# Changing a minibinder against a CopC domain-containing protein

The target is a CopC domain-containing protein from Hyphomicrobiaceae.

Target sequence: MFIRTLALVMFCLFIGTSHAYAHAKMSKSSPAQGASVKAGLSEIQLGFSKPVRVMLVKVKNTDGKADVRAEFKPSKVFKTKFPFTVTPLAVGAHVVNWTSIAKDGHVMEGELLFKVVE

Starting binder: GVEVEVEVDDPNVEIPVIAVIEEGDDTEVFIRLTNFKSSNPVIVTADSDYEMTVRARQQGGKLYLLLFLKKKNQ

Co-folded model of the target and the binder:
């Protein structure tokens, strides 16, 4: 009786190189990046160059250093456009901080900057 | 709702839940661990009524967990 045992341990490391925004970039938005818009804006849309899942948005009036209430619910659907409602925006500079994931699981974060004027 | 516990034996690691997505019988939990060292073990536990799959990505000194939970017997 002859028994042959071959134990092969293969350790495969998939080292992916990634750059900030390599899989998707924020593209079209409403308000546009760096734009000035009238007071009373109540809807923001984030747009991306490739389908992503936006997991979180935060909106802040940076002049008053106060958070703005935003109505955003993440979903399982990968898409390029993410509209959401905010409380009507006061005059001042605003930032939208967003967190997203690409289909390969890569996390991307960024900012939309705009200004609200009379 | 579904209960999930994440344990890391390092008091400097913060474990905020970033998003919870509930659609039908499926729940996803997105978690970002900050101040994370790759040598720290991470234990993720879910309610026994659920099957759990975990995807992890370490990026920029953070560990991102996406937990996929599906209720058994569907």
């Amino acid at each position: 009786m002859f028994i042959r045992t071959l134990a092969l341990v293969m350790f495969c490391l998939f080292i992916g190189t990634s750059h900030a925004y390599a899989h998707a970039k924020m593209s079209k938005s409403s308000p546009a990046q760096g734009a000035s818009v009238k007071a009373g804006l109540s809807e923001i849309q984030l747009g991306f160059s490739k389908p992503v899942r936006v997991m979180l948005v935060k909106v802040k009036n940076t002049d008053g250093k106060a958070d703005v209430r935003a109505e955003f619910k993440p979903s399982k659907v990968f898409k390029t456009k993410f509209p959401f409602t905010v409380t009507p925006l006061a005059v001042g500079a605003h930032v939208v901080n967003w967190t997203s994931i690409a289909k390969d699981g890569h996390v991307m974060e960024g900012e939309l900057l705009f200004k609200v004027v009379e | 709702g579904v209960e999930v516990e994440v344990e890391v034996d390092d008091p400097n690691v913060e474990i905020p839940v970033i998003a919870v997505i509930e659609e039908g019988d499926d729940t996803e939990v997105f978690i970002r661990l900050t101040n994370f060292k790759s040598s720290n073990p991470v234990i993720v536990t879910a309610d026994s009524d659920y099957e759990m799959t975990v995807r992890a990505r370490q990026q920029g000194g953070k560990l991102y967990l996406l937990l996929f939970l599906k209720k058994k017997n569907q």

All structures and binding effects here are computed predictions, not experimental findings.

## Round 1

What happens to predicted binding if we go with Arg57Asn in the binder?

It is roughly unchanged, so the starting design remains the baseline. Arg57, on strand 5, hydrogen-bonds to target His106 and the backbone of Asp104 and Gly105. The shorter Asn keeps only the Gly105 bond, but the binder repositions and its Arg55 reaches Asp104, perhaps compensating.

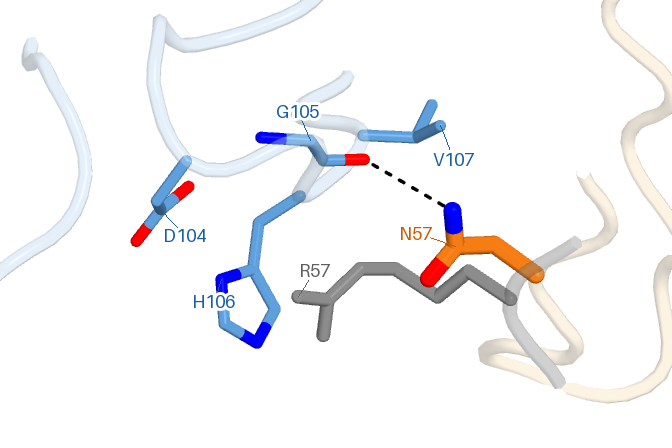
Arg57Asn beside target Asp104 to Val107, with the old side chain gray, the new one orange and target residues blue. In every panel, a dashed line is a polar contact in that particular model; only those that persist from model to model count as bonds in the text.

## Round 2

Were the binder to carry Ile21Val/Asp26Glu/Phe30Tyr, how would it fare?

Likely worse than the baseline, and its placement is uncertain. Ile21 normally rests against target Pro74 and Ser75, Asp26 grazes target Lys76, and Phe30 covers target Met55, Thr99 and Ile101. A hydroxyl may suit that largely nonpolar patch poorly, but no change is isolated.

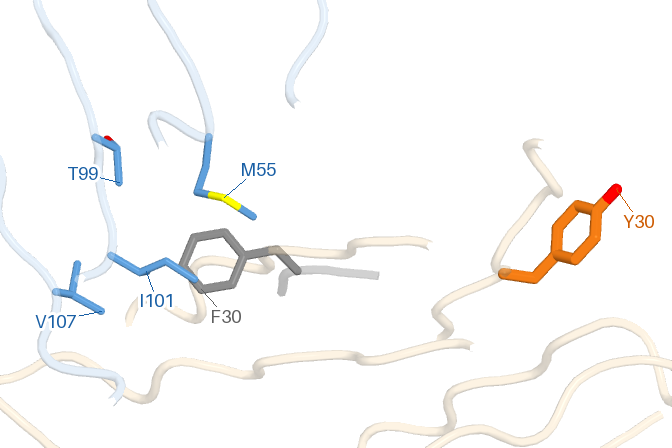
Phe30Tyr, overlaid on the earlier pose, near target Met55, Thr99, Ile101 and Val107.

## Round 3

Is Glu23Tyr/Phe30Ile/Arg57His expected to increase affinity?

No; a large decrease is expected, and no reliable complex emerges. The changes replace the loop glutamate that hydrogen-bonds to target Lys76, the aromatic ring over target Met55 and the arginine reaching target Asp104. Their effects cannot be separated.

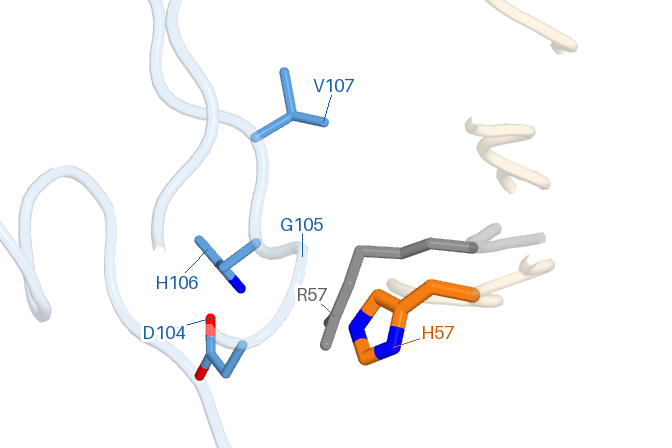
Arg57His, overlaid on the earlier pose, near target Asp104 to Val107.

## Round 4

How does Ile18Tyr/Glu23Leu/Arg57Ala alter modelled binding?

It erodes binding, leaving the binder's position in doubt. Ile18 only brushes target Leu56. Leu and Ala lack the side-chain hydrogen bonding available to Glu23 and Arg57, which plausibly contributes.

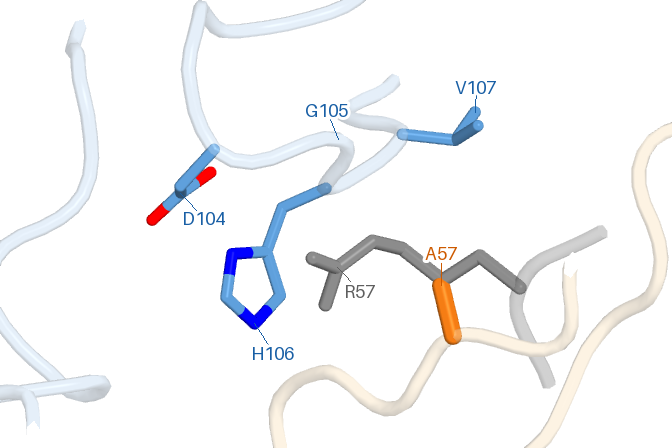
Arg57Ala beside target Asp104 to Val107.

## Round 5

Does Tyr64Lys leave predicted binding unchanged?

No, it falls sharply, with no dependable binding arrangement. Tyr64, on strand 6, lies against target Val107. A flexible, charged lysine is probably a poor substitute for a broad ring on that hydrophobic side chain.

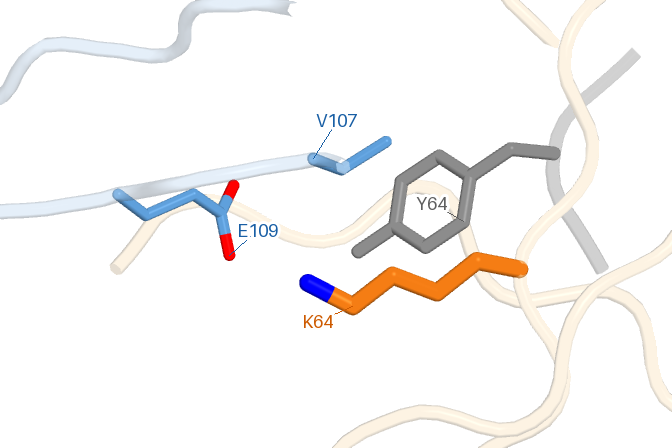
Tyr64Lys, overlaid on the earlier pose, near target Val107 and Glu109.

## Round 6

Is Ile21His/Glu23Lys/Arg32Lys a predicted gain, a loss or neutral?

Neutral, and it is not kept. Position 21 trades target Pro74 and Ser75 for Lys76, which Lys23 releases. Lys32 preserves the salt bridge to target Glu109 and also touches Leu56, while binder Ala19 picks up target Pro74. Gains and losses may cancel in this shifted arrangement.

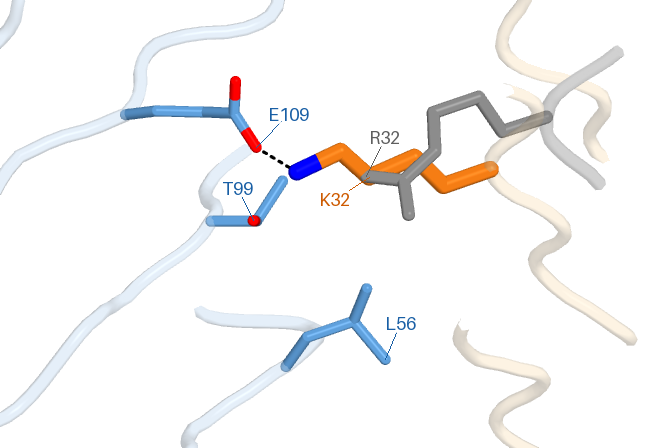
Arg32Lys beside target Leu56, Thr99 and Glu109.

## Round 7

What happens to modelled binding with Glu28Lys/Arg57Lys/Gln59Arg?

It gets much weaker, and the docking is unreliable. Glu28 forms a salt bridge with target Arg53 and lies against Lys76, so a lysine there could repel both. However, the hydrogen-bond partners of target Gly105 and Val107, binder Arg57 and Gln59, change too.

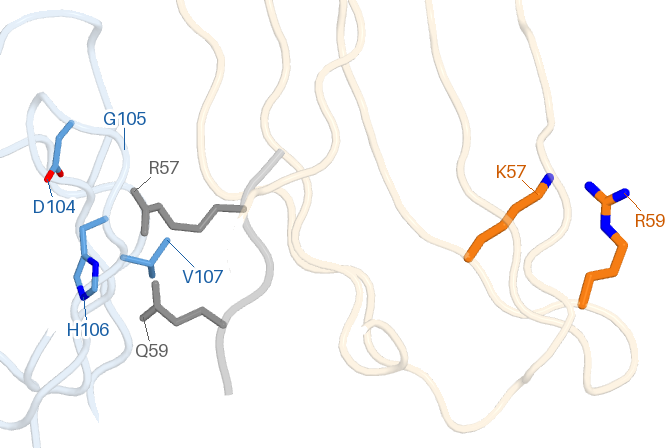
Arg57Lys and Gln59Arg, overlaid on the earlier pose, near target Asp104 to Val107.

## Round 8

How would a binder carrying Pro16Glu/Thr53Asn/Val54Thr fare?

Likely far better, and it becomes the baseline. None of the old residues holds a lasting target contact. As the binder resettles, Glu16 on strand 2 forms a salt bridge with target Lys58, while Asn53 and Thr54 stay unengaged. That charge pair is a plausible explanation, though untested alone.

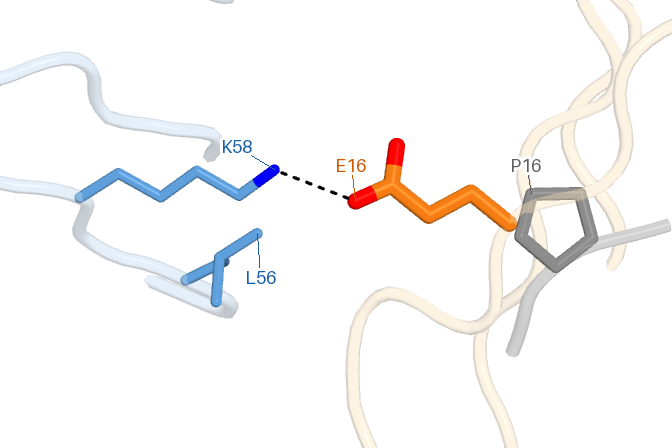
Pro16Glu beside target Leu56 and Lys58.

## Round 9

Is Arg57Glu expected to raise affinity?

Yes, an increase is expected, and the change is carried forward. Position 57 gives up the backbone of target Asp104 and Gly105 to hydrogen-bond with His106 and the Val107 backbone. A carboxylate can accept bonds from histidine and backbone NH groups, which may explain the preference. With the accompanying shift, binder Phe30 and Tyr64 gain contact with target Thr99 and Glu109 respectively, while binder Gln59 loses its packing against target Val107.

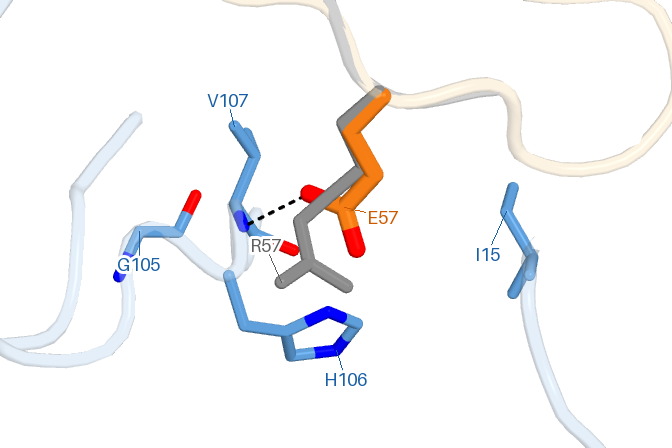
Arg57Glu, with the old binder overlaid on the new pose, near target Gly105, His106 and Val107.

## Round 10

What does Phe30Ala do to predicted binding?

It weakens it. The strand 3 ring spans target Met55, Thr99, Ile101 and Val107, whereas alanine just grazes Met55. Binder Lys-free neighbours aside, Arg32 and Leu66 reach target Thr99 and Ile101 respectively, but apparently cannot replace the lost hydrophobic cover.

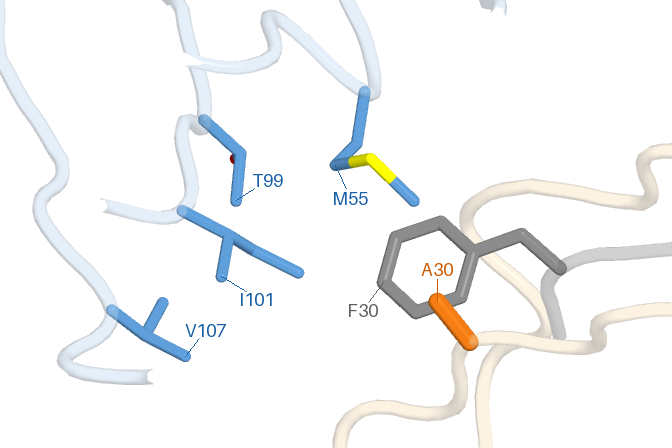
Phe30Ala beside target Met55, Thr99, Ile101 and Val107.

## Round 11

Does Glu3Ala/Arg32Lys/Ile43Thr leave modelled binding unchanged?

No, binding goes up, making this the baseline. Lys32 retains the bridge to target Glu109 without Arg32's closeness to the like-charged target Lys58. Thr43 sits more fully against target Leu6, and position 3 stays out of contact. Binder Glu23 also gains hydrogen bonds to target Ser75 and Lys76. Reduced repulsion may help, but the credit cannot be assigned.

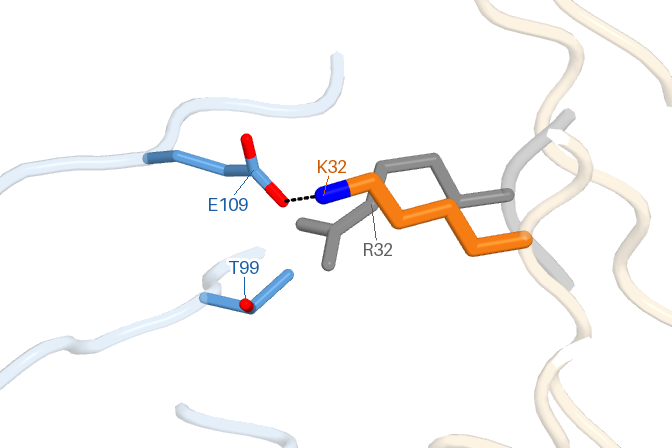
Arg32Lys beside target Thr99 and Glu109.

## Round 12

Is Glu57Arg a gain, a loss or neutral for predicted binding?

A loss. Arginine returns to the backbone of target Asp104 and Gly105, abandoning the hydrogen bonds to His106 and Val107. The binder moves, and its Glu23 loses the newly gained bonds. This reversal supports round 9's preference for glutamate.

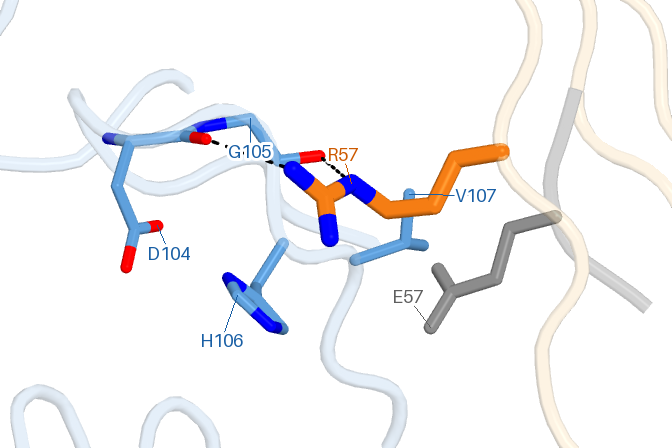
Glu57Arg beside target Asp104 to Val107.

## Round 13

What happens to computed binding with Phe30Tyr/Gln58Met/Leu63Pro?

It drops steeply, and no trustworthy complex is found. Tyrosine again brings a hydroxyl to the patch around target Met55. Gln58 and Leu63 make no sustained target contact, but proline could disrupt strand 6 beside binder Tyr64, so tyrosine cannot be singled out.

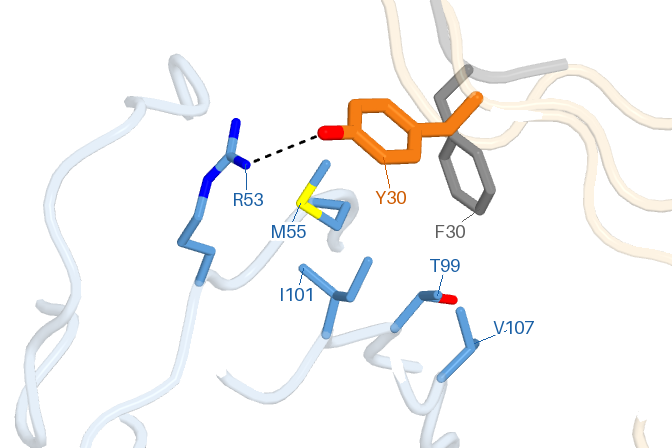
Phe30Tyr beside target Arg53, Met55, Thr99, Ile101 and Val107.

## Round 14

Were the binder to carry Thr43Lys, how would it compare?

Likely on par with the baseline, which stays. Lysine on strand 4 gives up threonine's contact with target Leu6, suggesting that this contact contributes little.

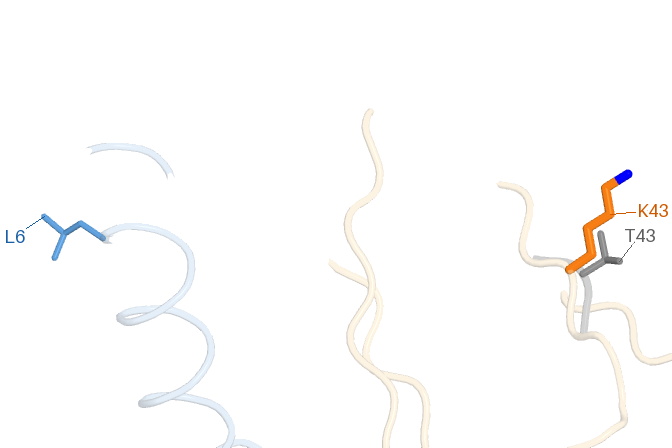
Thr43Lys beside target Leu6.

## Round 15

Is Glu23Ile/Val44Glu/Ala56Phe expected to increase affinity?

No; a decrease is expected. Ile23 loses glutamate's hold on target Ser75 and Lys76. Binder Asp26 and Glu28 also release target Lys76, although binder Glu22 gains a backbone bond to it. Position 44 merely brushes target Met10 instead of Leu6, and Phe56's new contacts with target Cys12 and Leu13 apparently do not compensate.

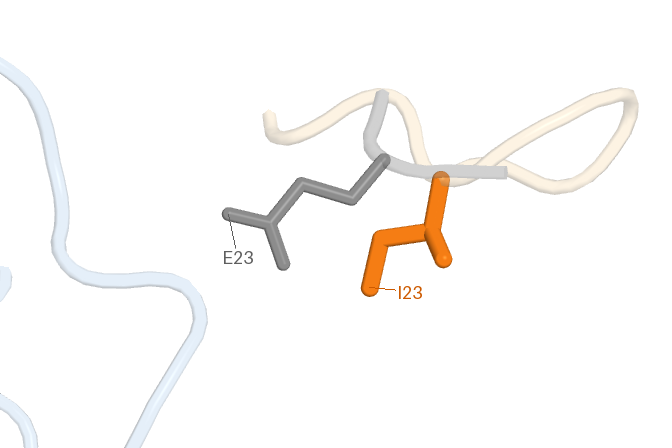
Glu23Ile, with the old binder overlaid on the new pose and no target residue close enough to draw.

## Round 16

How does Glu23Ile alone affect predicted binding?

It erodes it severely, and the binder's placement becomes uncertain. Isoleucine cannot make side-chain hydrogen bonds to the target's Ser75–Lys76 loop, and its branching may hinder backbone pairing. Lys23 was tolerated in round 6's different setting, so glutamate may not be the only option.

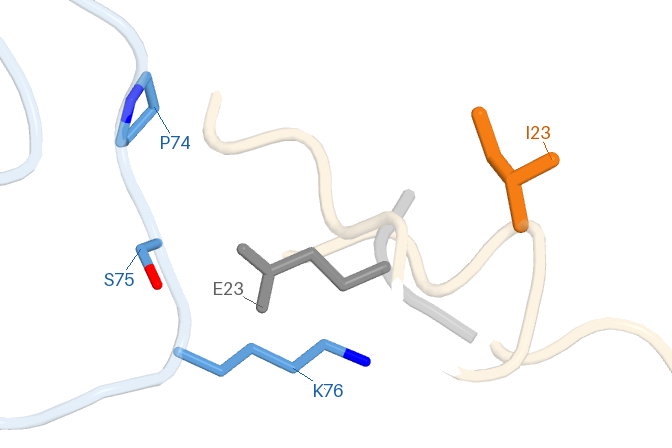
Glu23Ile, overlaid on the earlier pose, near target Pro74, Ser75 and Lys76.

## Round 17

Does Ile21Val leave modelled binding unchanged?

Yes, essentially, and the baseline keeps Ile21. The smaller valine still meets target Pro74, Ser75 and Lys76. This hints that round 2's loss came from its other changes, though the baseline differed then.

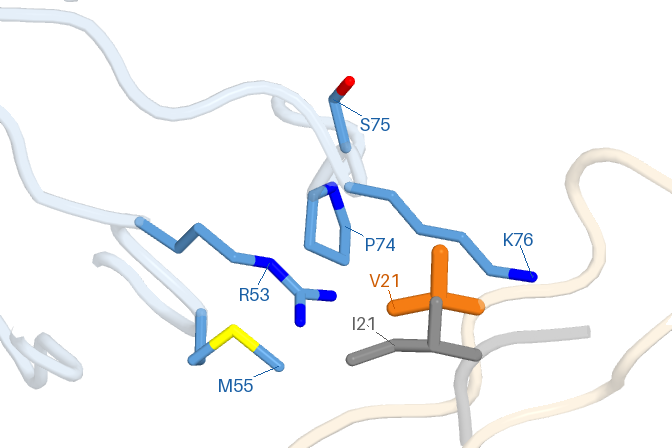
Ile21Val beside target Arg53, Met55, Pro74, Ser75 and Lys76.

## Round 18

Is Ala56Phe a predicted gain, a loss or neutral?

Neutral, and it is not adopted. Neither side chain engages the target consistently, so round 15's Phe56 contacts do not recur. Binder Glu23 loses its bond to target Ser75 and one to Lys76 without evident cost, so those bonds alone do not explain round 16.

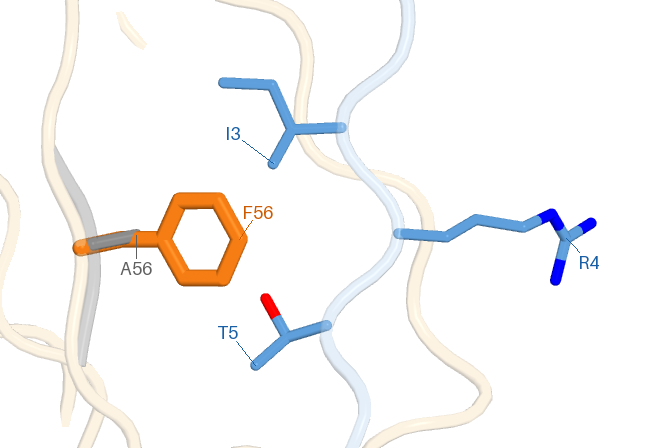
Ala56Phe, with the old binder overlaid on the new pose, near target Ile3, Arg4 and Thr5.

## Round 19

What happens to predicted binding if we go with Ser48Thr/Ala56Gly/Glu57Asp?

Very little, and the baseline stands. Positions 48 and 56 remain unengaged. Asp57 keeps the hydrogen bonds to target His106 and Val107, while binder Gln59 takes over the packing against His106. The carboxylate seems to matter more than its reach.

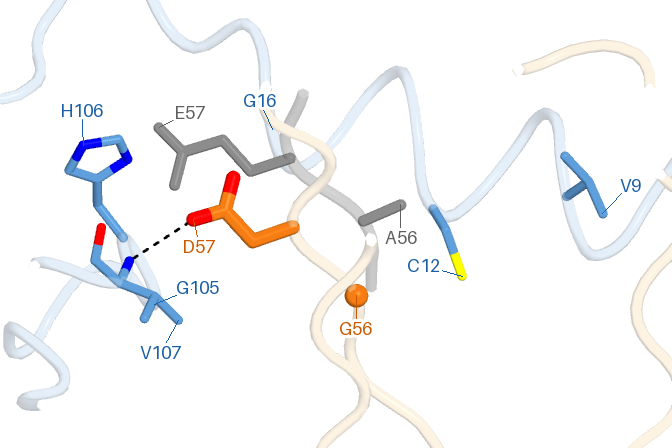
Glu57Asp and Ala56Gly near target Val9, Cys12, Gly16, Gly105, His106 and Val107.

## The resulting design

The best design comes from round 11 and carries Glu3Ala/Pro16Glu/Arg32Lys/Ile43Thr/Thr53Asn/Val54Thr/Arg57Glu. It is predicted to bind far better than the start, with a confidently modelled interface.

Final binder: GVAVEVEVDDPNVEIEVIAVIEEGDDTEVFIKLTNFKSSNPVTVTADSDYEMNTRAEQQGGKLYLLLFLKKKNQ

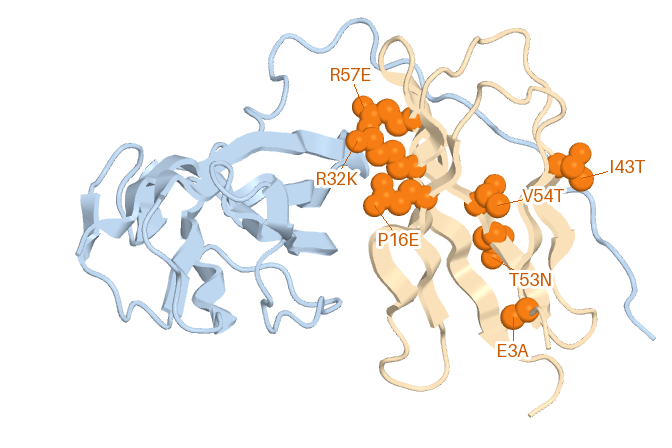
The final complex, with the target pale blue, the binder pale orange and side chains that differ from the start as orange spheres.

## What this target wants

The predictions favor aromatic cover with matched charges around it. Binder Phe30 spans target Met55, Thr99, Ile101 and Val107, and binder Tyr64 lies against target Val107 and Glu109. Either Ile or Val at binder position 21 fits target Pro74.

Among polar contacts, they favor an acid at binder position 57 for target His106 and the Val107 backbone, and binder Glu23 for the target's Ser75–Lys76 loop. Binder Glu16, Glu28 and Lys32 pair with target Lys58, Arg53 and Glu109 respectively, though none is tested alone.

The clearest choices to avoid in the binder are Ala30, Lys64, Ile23 and a return to Arg57. Tyr30, Lys28 and Pro63 are suspect, but appear only in combinations. Binder positions 43 and 56 look tolerant and offer little predicted gain.